Fitting a minibinder to the globin domain of flavohemoprotein B

A site that mixes oily side chains with charged ones poses two chemical problems at once. A binder has to cover the nonpolar surface closely, and it has to leave nearby polar groups with either water or a new partner. The globin domain of flavohemoprotein B from Dictyostelium discoideum offers such a site, largely helical, with leucines, valines and aromatic rings alongside histidines, lysines and glutamates.

The target sequence is: MLSQKSIQIIKSTVPLLEKYGVEITSLFYKNMFEAQPQFLNIFNHSNQRNQKQPVALANTILQSAIHIEKLNEINLMPIVHKHVALGITPEMYPIVGAHLLGAMKTVMQDEATPEIMAAWTEAYRAVAQAFMDAEE

The starting design, a minibinder of 89 residues, is: SDDDTIREIQAGAVEVFFFLLRAFFFGVNYSRKEERAIVREAKRLLRAVKKQIKKAKSPEKLEELKSLKSLIEFNLRNALDYFDIPPNE

Every structure here is computed, and every change in binding is a prediction rather than a measurement. The binder meets the target mainly through its first and third helices. Each variant is made from, and compared with, the best design so far, called the incumbent.

The first variant carries S67E in the binder's third helix, and predicted affinity is about unchanged. Binder Ser67 hydrogen-bonds to target His67 and Lys70, whereas the glutamate only grazes those residues and target Ile66. A negative charge near a lysine can be attractive, but no salt bridge forms in this model. The starting design remains the incumbent.

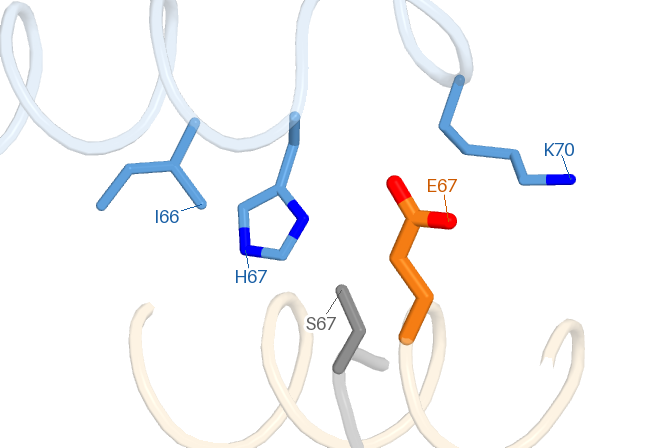
S67E is shown near target Ile66, His67 and Lys70, with the old side chain in gray, the new one in orange and target residues in blue. The close-ups each come from a single predicted structure, whose polar contacts are dashed; a bond that most other predictions lack is treated as absent in the text.

E64D and D81E, made together in the third helix, come out ahead in the prediction. Both keep the negative charge, one shortening the side chain by a carbon and the other lengthening it. Binder residue 64 lies at the edge of contact with target Lys70 before and after, and binder residue 81 keeps its backbone hydrogen bond to target Lys52. These contacts do not explain the gain, and neither substitution can be credited alone. Both are carried forward in the new incumbent.

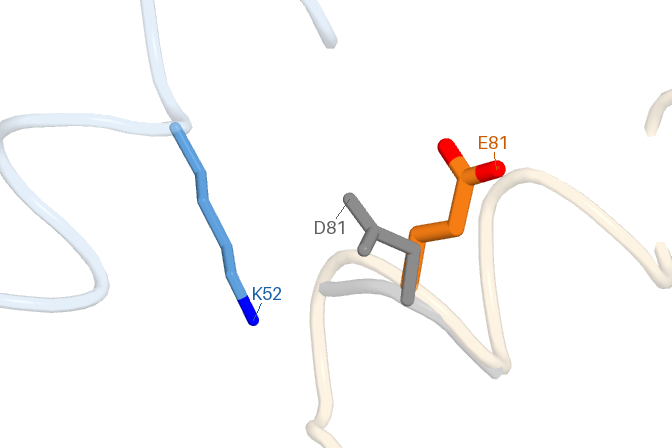
D81E is shown with target Lys52.

With E15A in the first helix, predicted affinity holds level. In this incumbent, binder Glu15 rests against target Ile79, and alanine does the same with just a methyl group. That contact apparently needs neither the length nor the charge of glutamate. The substitution is not kept.

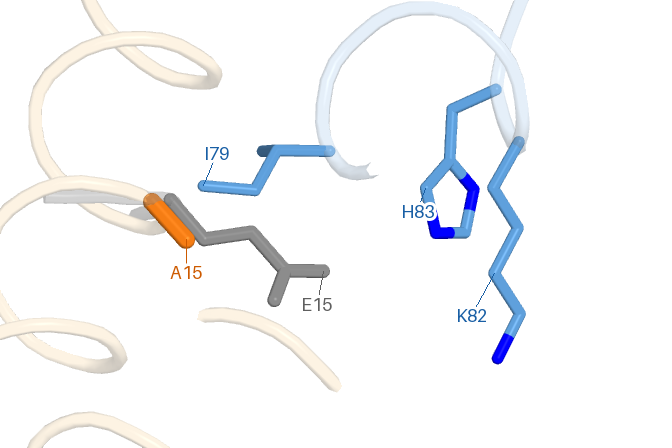
E15A is shown with target Ile79, Lys82 and His83.

F24I, farther along the first helix, brings a large predicted gain. Binder Phe24 lies against target Ala56, and its backbone hydrogen-bonds to target Tyr29 and Gln53. Isoleucine preserves all of this and also reaches target Leu57. Both side chains are hydrophobic, so the likely difference is shape: a compact, branched group may settle against this aliphatic patch better than a broad, flat ring. This variant becomes the incumbent.

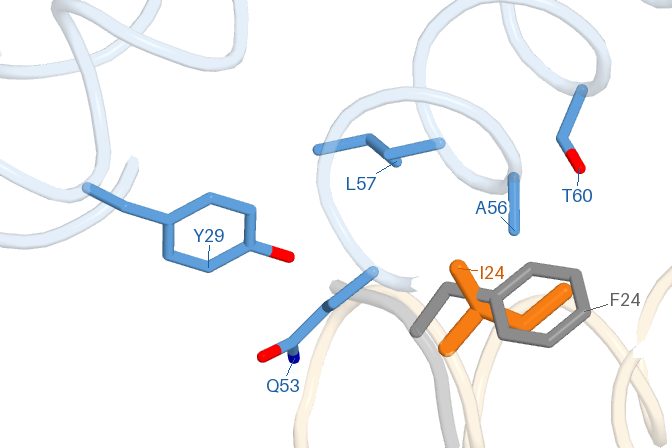
F24I is shown with target Tyr29, Gln53, Ala56, Leu57 and Thr60.

S67E is tried on this new background, and predicted affinity rises slightly. Here binder Ser67 hydrogen-bonds only to target Lys70. The glutamate instead hydrogen-bonds to target His67 and lies along both His67 and Lys70. Elsewhere, binder Gln10 gains a hydrogen bond to the backbone of target Lys70, and binder Glu15 gains one to target His83. The same substitution was neutral earlier, when it hardly met the target, so its small benefit seems to depend on how the rest of the binder sits. Glu67 joins the incumbent.

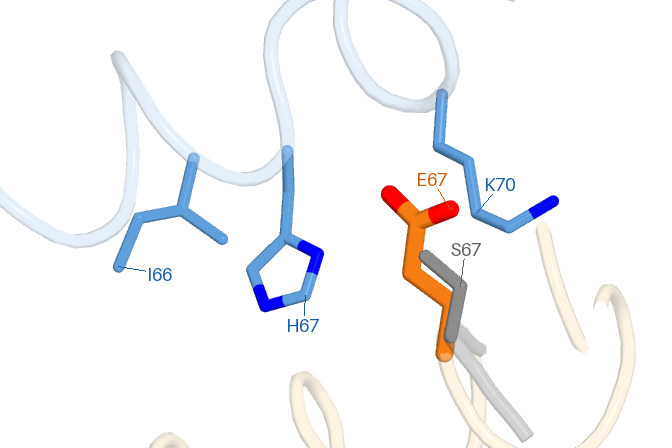
S67E is shown with target Ile66, His67 and Lys70.

F18I, in the middle of the first helix, comes out behind in the prediction. The ring of binder Phe18 spans a nonpolar cluster made of target Leu71, Leu76, Val127 and Phe131. Isoleucine keeps Leu76 and Phe131 and picks up target Ile79, but loses Leu71 and Val127. The exchange that helped at binder position 24 probably leaves this wider space underfilled. Phe18 stays.

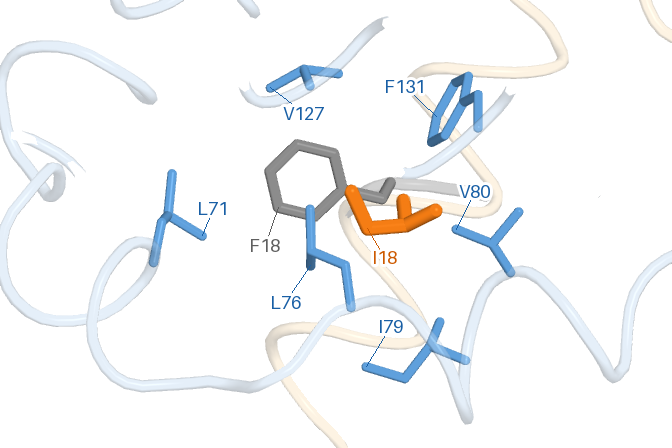
F18I is shown with target Leu71, Leu76, Ile79, Val80, Val127 and Phe131.

F25Y, also in the first helix, gives a predicted loss. Binder Phe25 sits among target Phe28, Leu57, Val96, Leu100 and Tyr124, and tyrosine touches the same residues, so the identity of the neighbors does not explain the result. A plausible cause is the added hydroxyl, which must give up water to enter this largely nonpolar pocket and makes no hydrogen bond to the target in return. Binder Leu21 also loses contact with target Thr60. The incumbent stands.

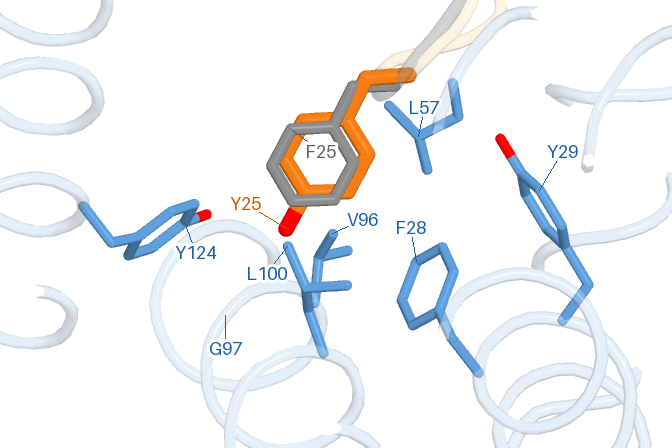
F25Y is shown with target residues including Phe28, Leu57, Val96, Leu100 and Tyr124.

With F19R in the same helix, predicted affinity falls slightly. Binder Phe19 leans on target His83, and arginine keeps that contact while adding a hydrogen bond to it. Meanwhile binder Glu15 loses its own hold on His83 and its salt bridge to target Lys82. The new bond may therefore be only a trade, although other variants shed those Glu15 contacts at no predicted cost. Phe19 is retained.

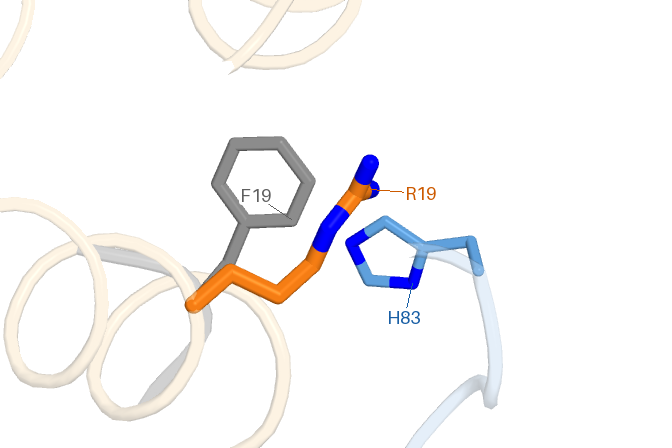
F19R is shown with target His83.

E15A, repeated on the present incumbent, again makes no clear difference to the prediction. This time binder Glu15 has more to lose: a salt bridge to target Lys82, and a hydrogen bond and close contact with target His83. Alanine keeps only the contact with target Ile79, which binder Val14 and Phe18 now also touch. The polar pairings may be worth little because water competes for them, or the new packing may compensate. The incumbent keeps Glu15.

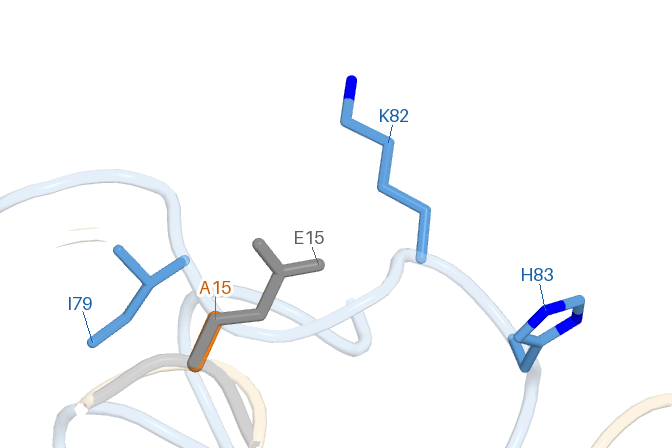
E15A is shown beside target Ile79, Lys82 and His83.

V28M, in the loop after the first helix, leaves predicted affinity about where it was. Binder Val28 touches target Ala85, and the longer, more flexible methionine finds no further partner. Extra length seems to offer nothing here, and the variant is set aside.

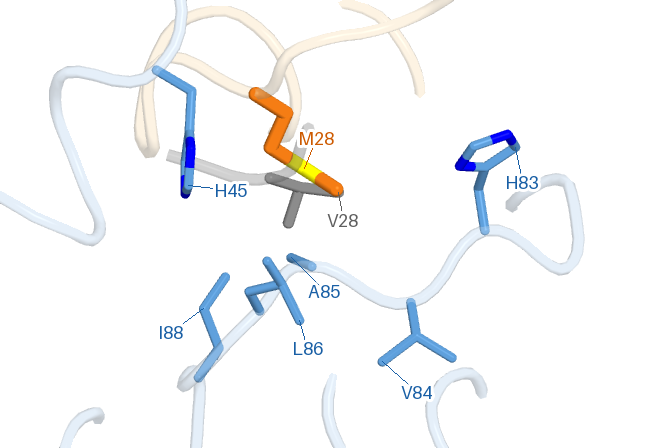
V28M is shown with target His45, His83, Val84, Ala85, Leu86 and Ile88.

Back in the first helix, R22A produces a predicted loss. Binder Arg22 uses both parts of its side chain. Its charged tip forms a salt bridge with target Glu135 and a hydrogen bond to the backbone of target Val80, while its length brings it against target Val80, Ala85 and Phe131. Alanine gives all of these up and touches only target His83. The loss probably reflects these missing contacts, though this variant cannot separate charge from packing. Arg22 stays.

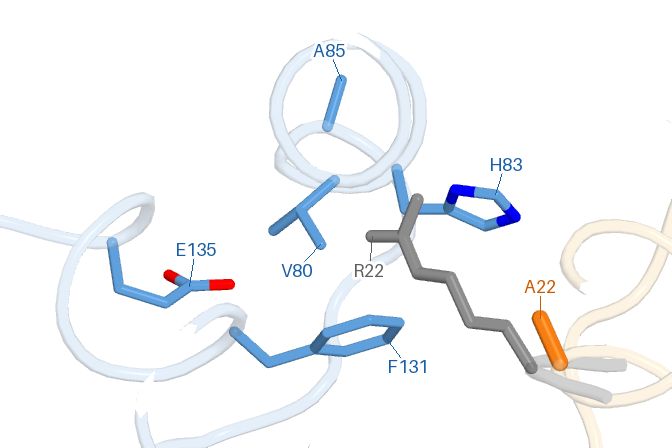
R22A is shown with target Val80, His83, Ala85, Phe131 and Glu135.

The next variant, F18G, comes out behind in the prediction. Where binder Phe18 fills the space between target Leu71, Leu76, Val127 and Phe131, glycine scarcely reaches even Phe131. Glycine also tends to destabilize helices, which may add to the cost. Since isoleucine fell short too, the simplest reading is that this position benefits from a large hydrophobic side chain. The incumbent is unchanged.

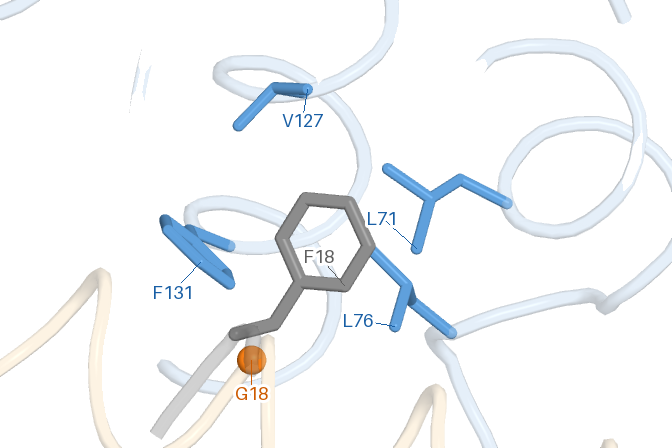
F18G is shown with target Leu71, Leu76, Val127 and Phe131.

With V14A, one helical turn earlier, predicted affinity falls. Binder Val14 contacts target Leu71 and Ile74, and alanine reaches only Ile74. Alanine generally suits a helix better than valine, which suggests that the penalty comes from the interface, where less of the nonpolar patch is covered. Val14 is kept.

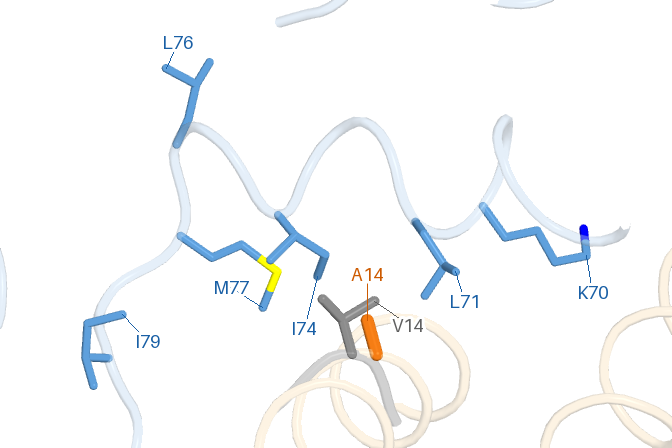
V14A is shown with target Lys70, Leu71, Ile74, Leu76, Met77 and Ile79.

F26Y, near the end of the first helix, comes out about even in the prediction. Binder Phe26 lies among target Ile88, Tyr93, Val96, Tyr124 and Phe131. Tyrosine keeps these neighbors and adds a hydrogen bond to Tyr124. Compare F25Y: here the hydroxyl appears to find a partner, which may repay the cost of leaving water without yielding a net gain. The substitution is not adopted.

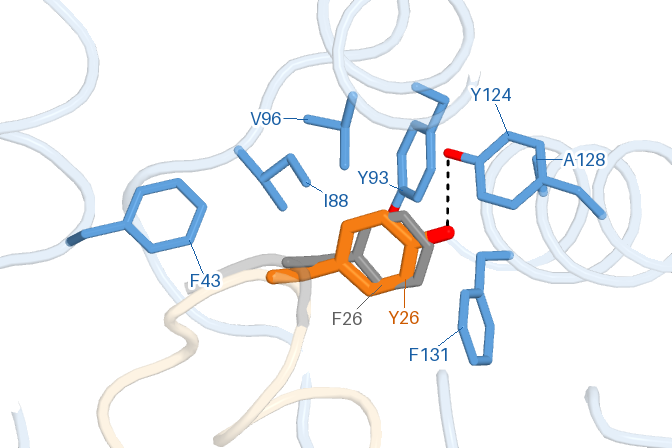
F26Y is shown with target residues including Ile88, Tyr93, Val96, Tyr124 and Phe131.

F26W at the same position yields neither a predicted gain nor a loss. Tryptophan keeps target Ile88, Tyr93 and Val96, hydrogen-bonds to Tyr93, and extends to target Ile42, Phe43 and Met92, but it leaves target Tyr124 and Phe131. This pocket seems roomy enough to hold different aromatic rings about equally well. Binder Phe26 remains.

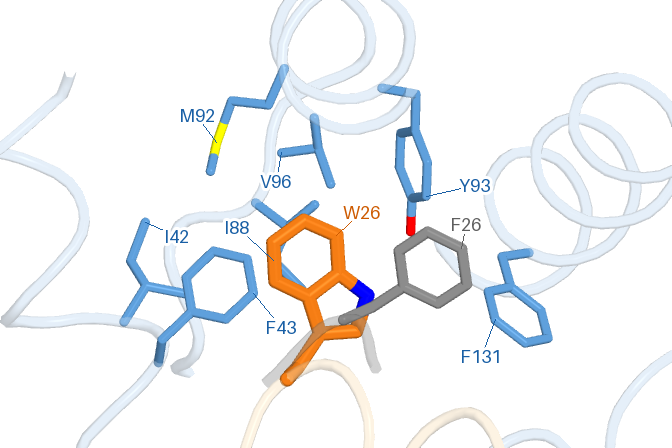
F26W is shown with target Ile42, Phe43, Ile88, Met92, Tyr93, Val96 and Phe131.

Q10A, early in the first helix, has little effect on predicted affinity. Binder Gln10 hydrogen-bonds to target Glu73 and the backbone of target Lys70, and rests against Lys70 and target Ile74. Alanine only brushes Lys70 and Ile74. As with binder Glu15, polar contacts that look convincing in a model seem to contribute little overall. The incumbent stays as it is.

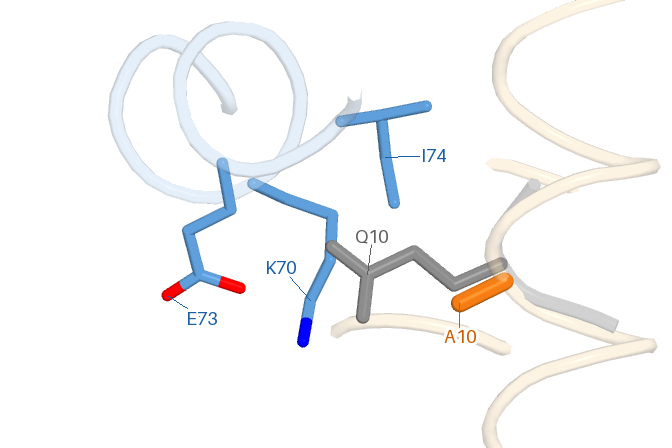
Q10A is shown with target Lys70, Glu73 and Ile74.

At the neighboring position, A11Y roughly ties with the incumbent in the prediction. Binder Ala11 is only just within reach of target Ile74 and Ile79. Tyrosine lies against both, adds target Pro78, and hydrogen-bonds to the backbone of Ile79. Losses elsewhere may offset this, since binder Glu15 parts from target His83 and binder Leu21 from target Thr60. The substitution is not carried forward.

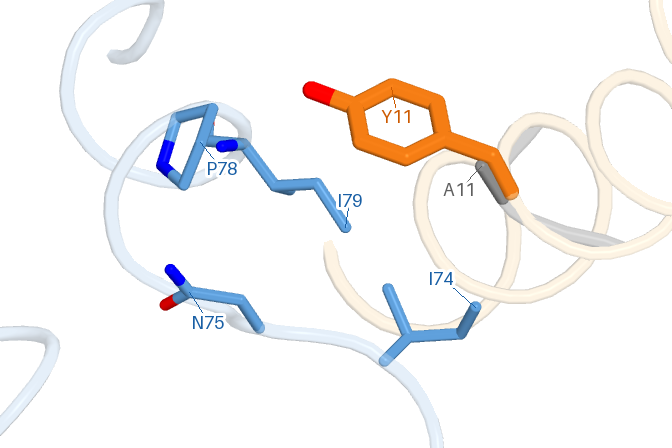
A11Y is shown with target Ile74, Asn75, Pro78 and Ile79.

The best design overall carries F24I, E64D, S67E and D81E. It comes out far ahead of the start in the prediction, and its interface is modelled with confidence. In that model binder Asp64 forms a salt bridge with target Lys70, a contact absent when the substitution was first made.

Its sequence is: SDDDTIREIQAGAVEVFFFLLRAIFFGVNYSRKEERAIVREAKRLLRAVKKQIKKAKSPEKLEDLKELKSLIEFNLRNALEYFDIPPNE

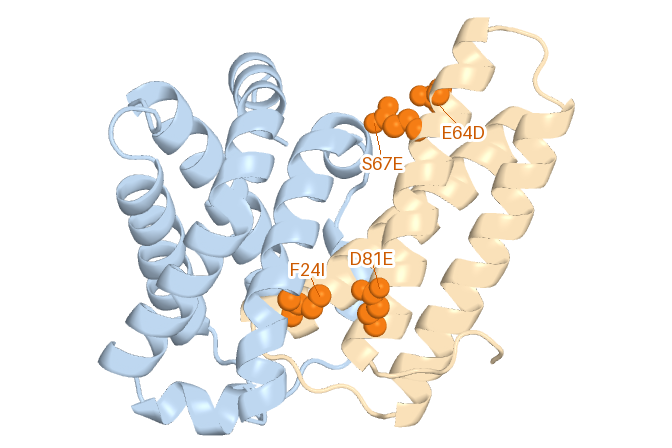
The whole final complex is shown with the target in pale blue, the binder in pale orange and the side chains that differ from the start as orange spheres.

The predictions favor a binder whose first helix presents hydrophobic side chains matched in shape to each part of the target. That means valine at binder position 14 against target Leu71 and Ile74, phenylalanine at 18 reaching across to target Val127 and Phe131, isoleucine at 24 against target Ala56 and Leu57, and phenylalanine at 25 beside target Phe28 and Leu100. They also favor arginine at binder position 22, which combines packing with a salt bridge to target Glu135, and mildly prefer phenylalanine to arginine at 19. On the binder's third helix, they favor Asp64 and Glu81 taken together and, slightly and depending on context, Glu67 beside target His67 and Lys70.

Binder position 26 accepts phenylalanine, tyrosine or tryptophan, and the substitutions tried at 10, 11, 15 and 28 make little predicted difference. The changes to avoid are a smaller side chain at binder position 14, 18 or 22, a phenyl ring in place of isoleucine at 24, and an unpartnered hydroxyl at 25.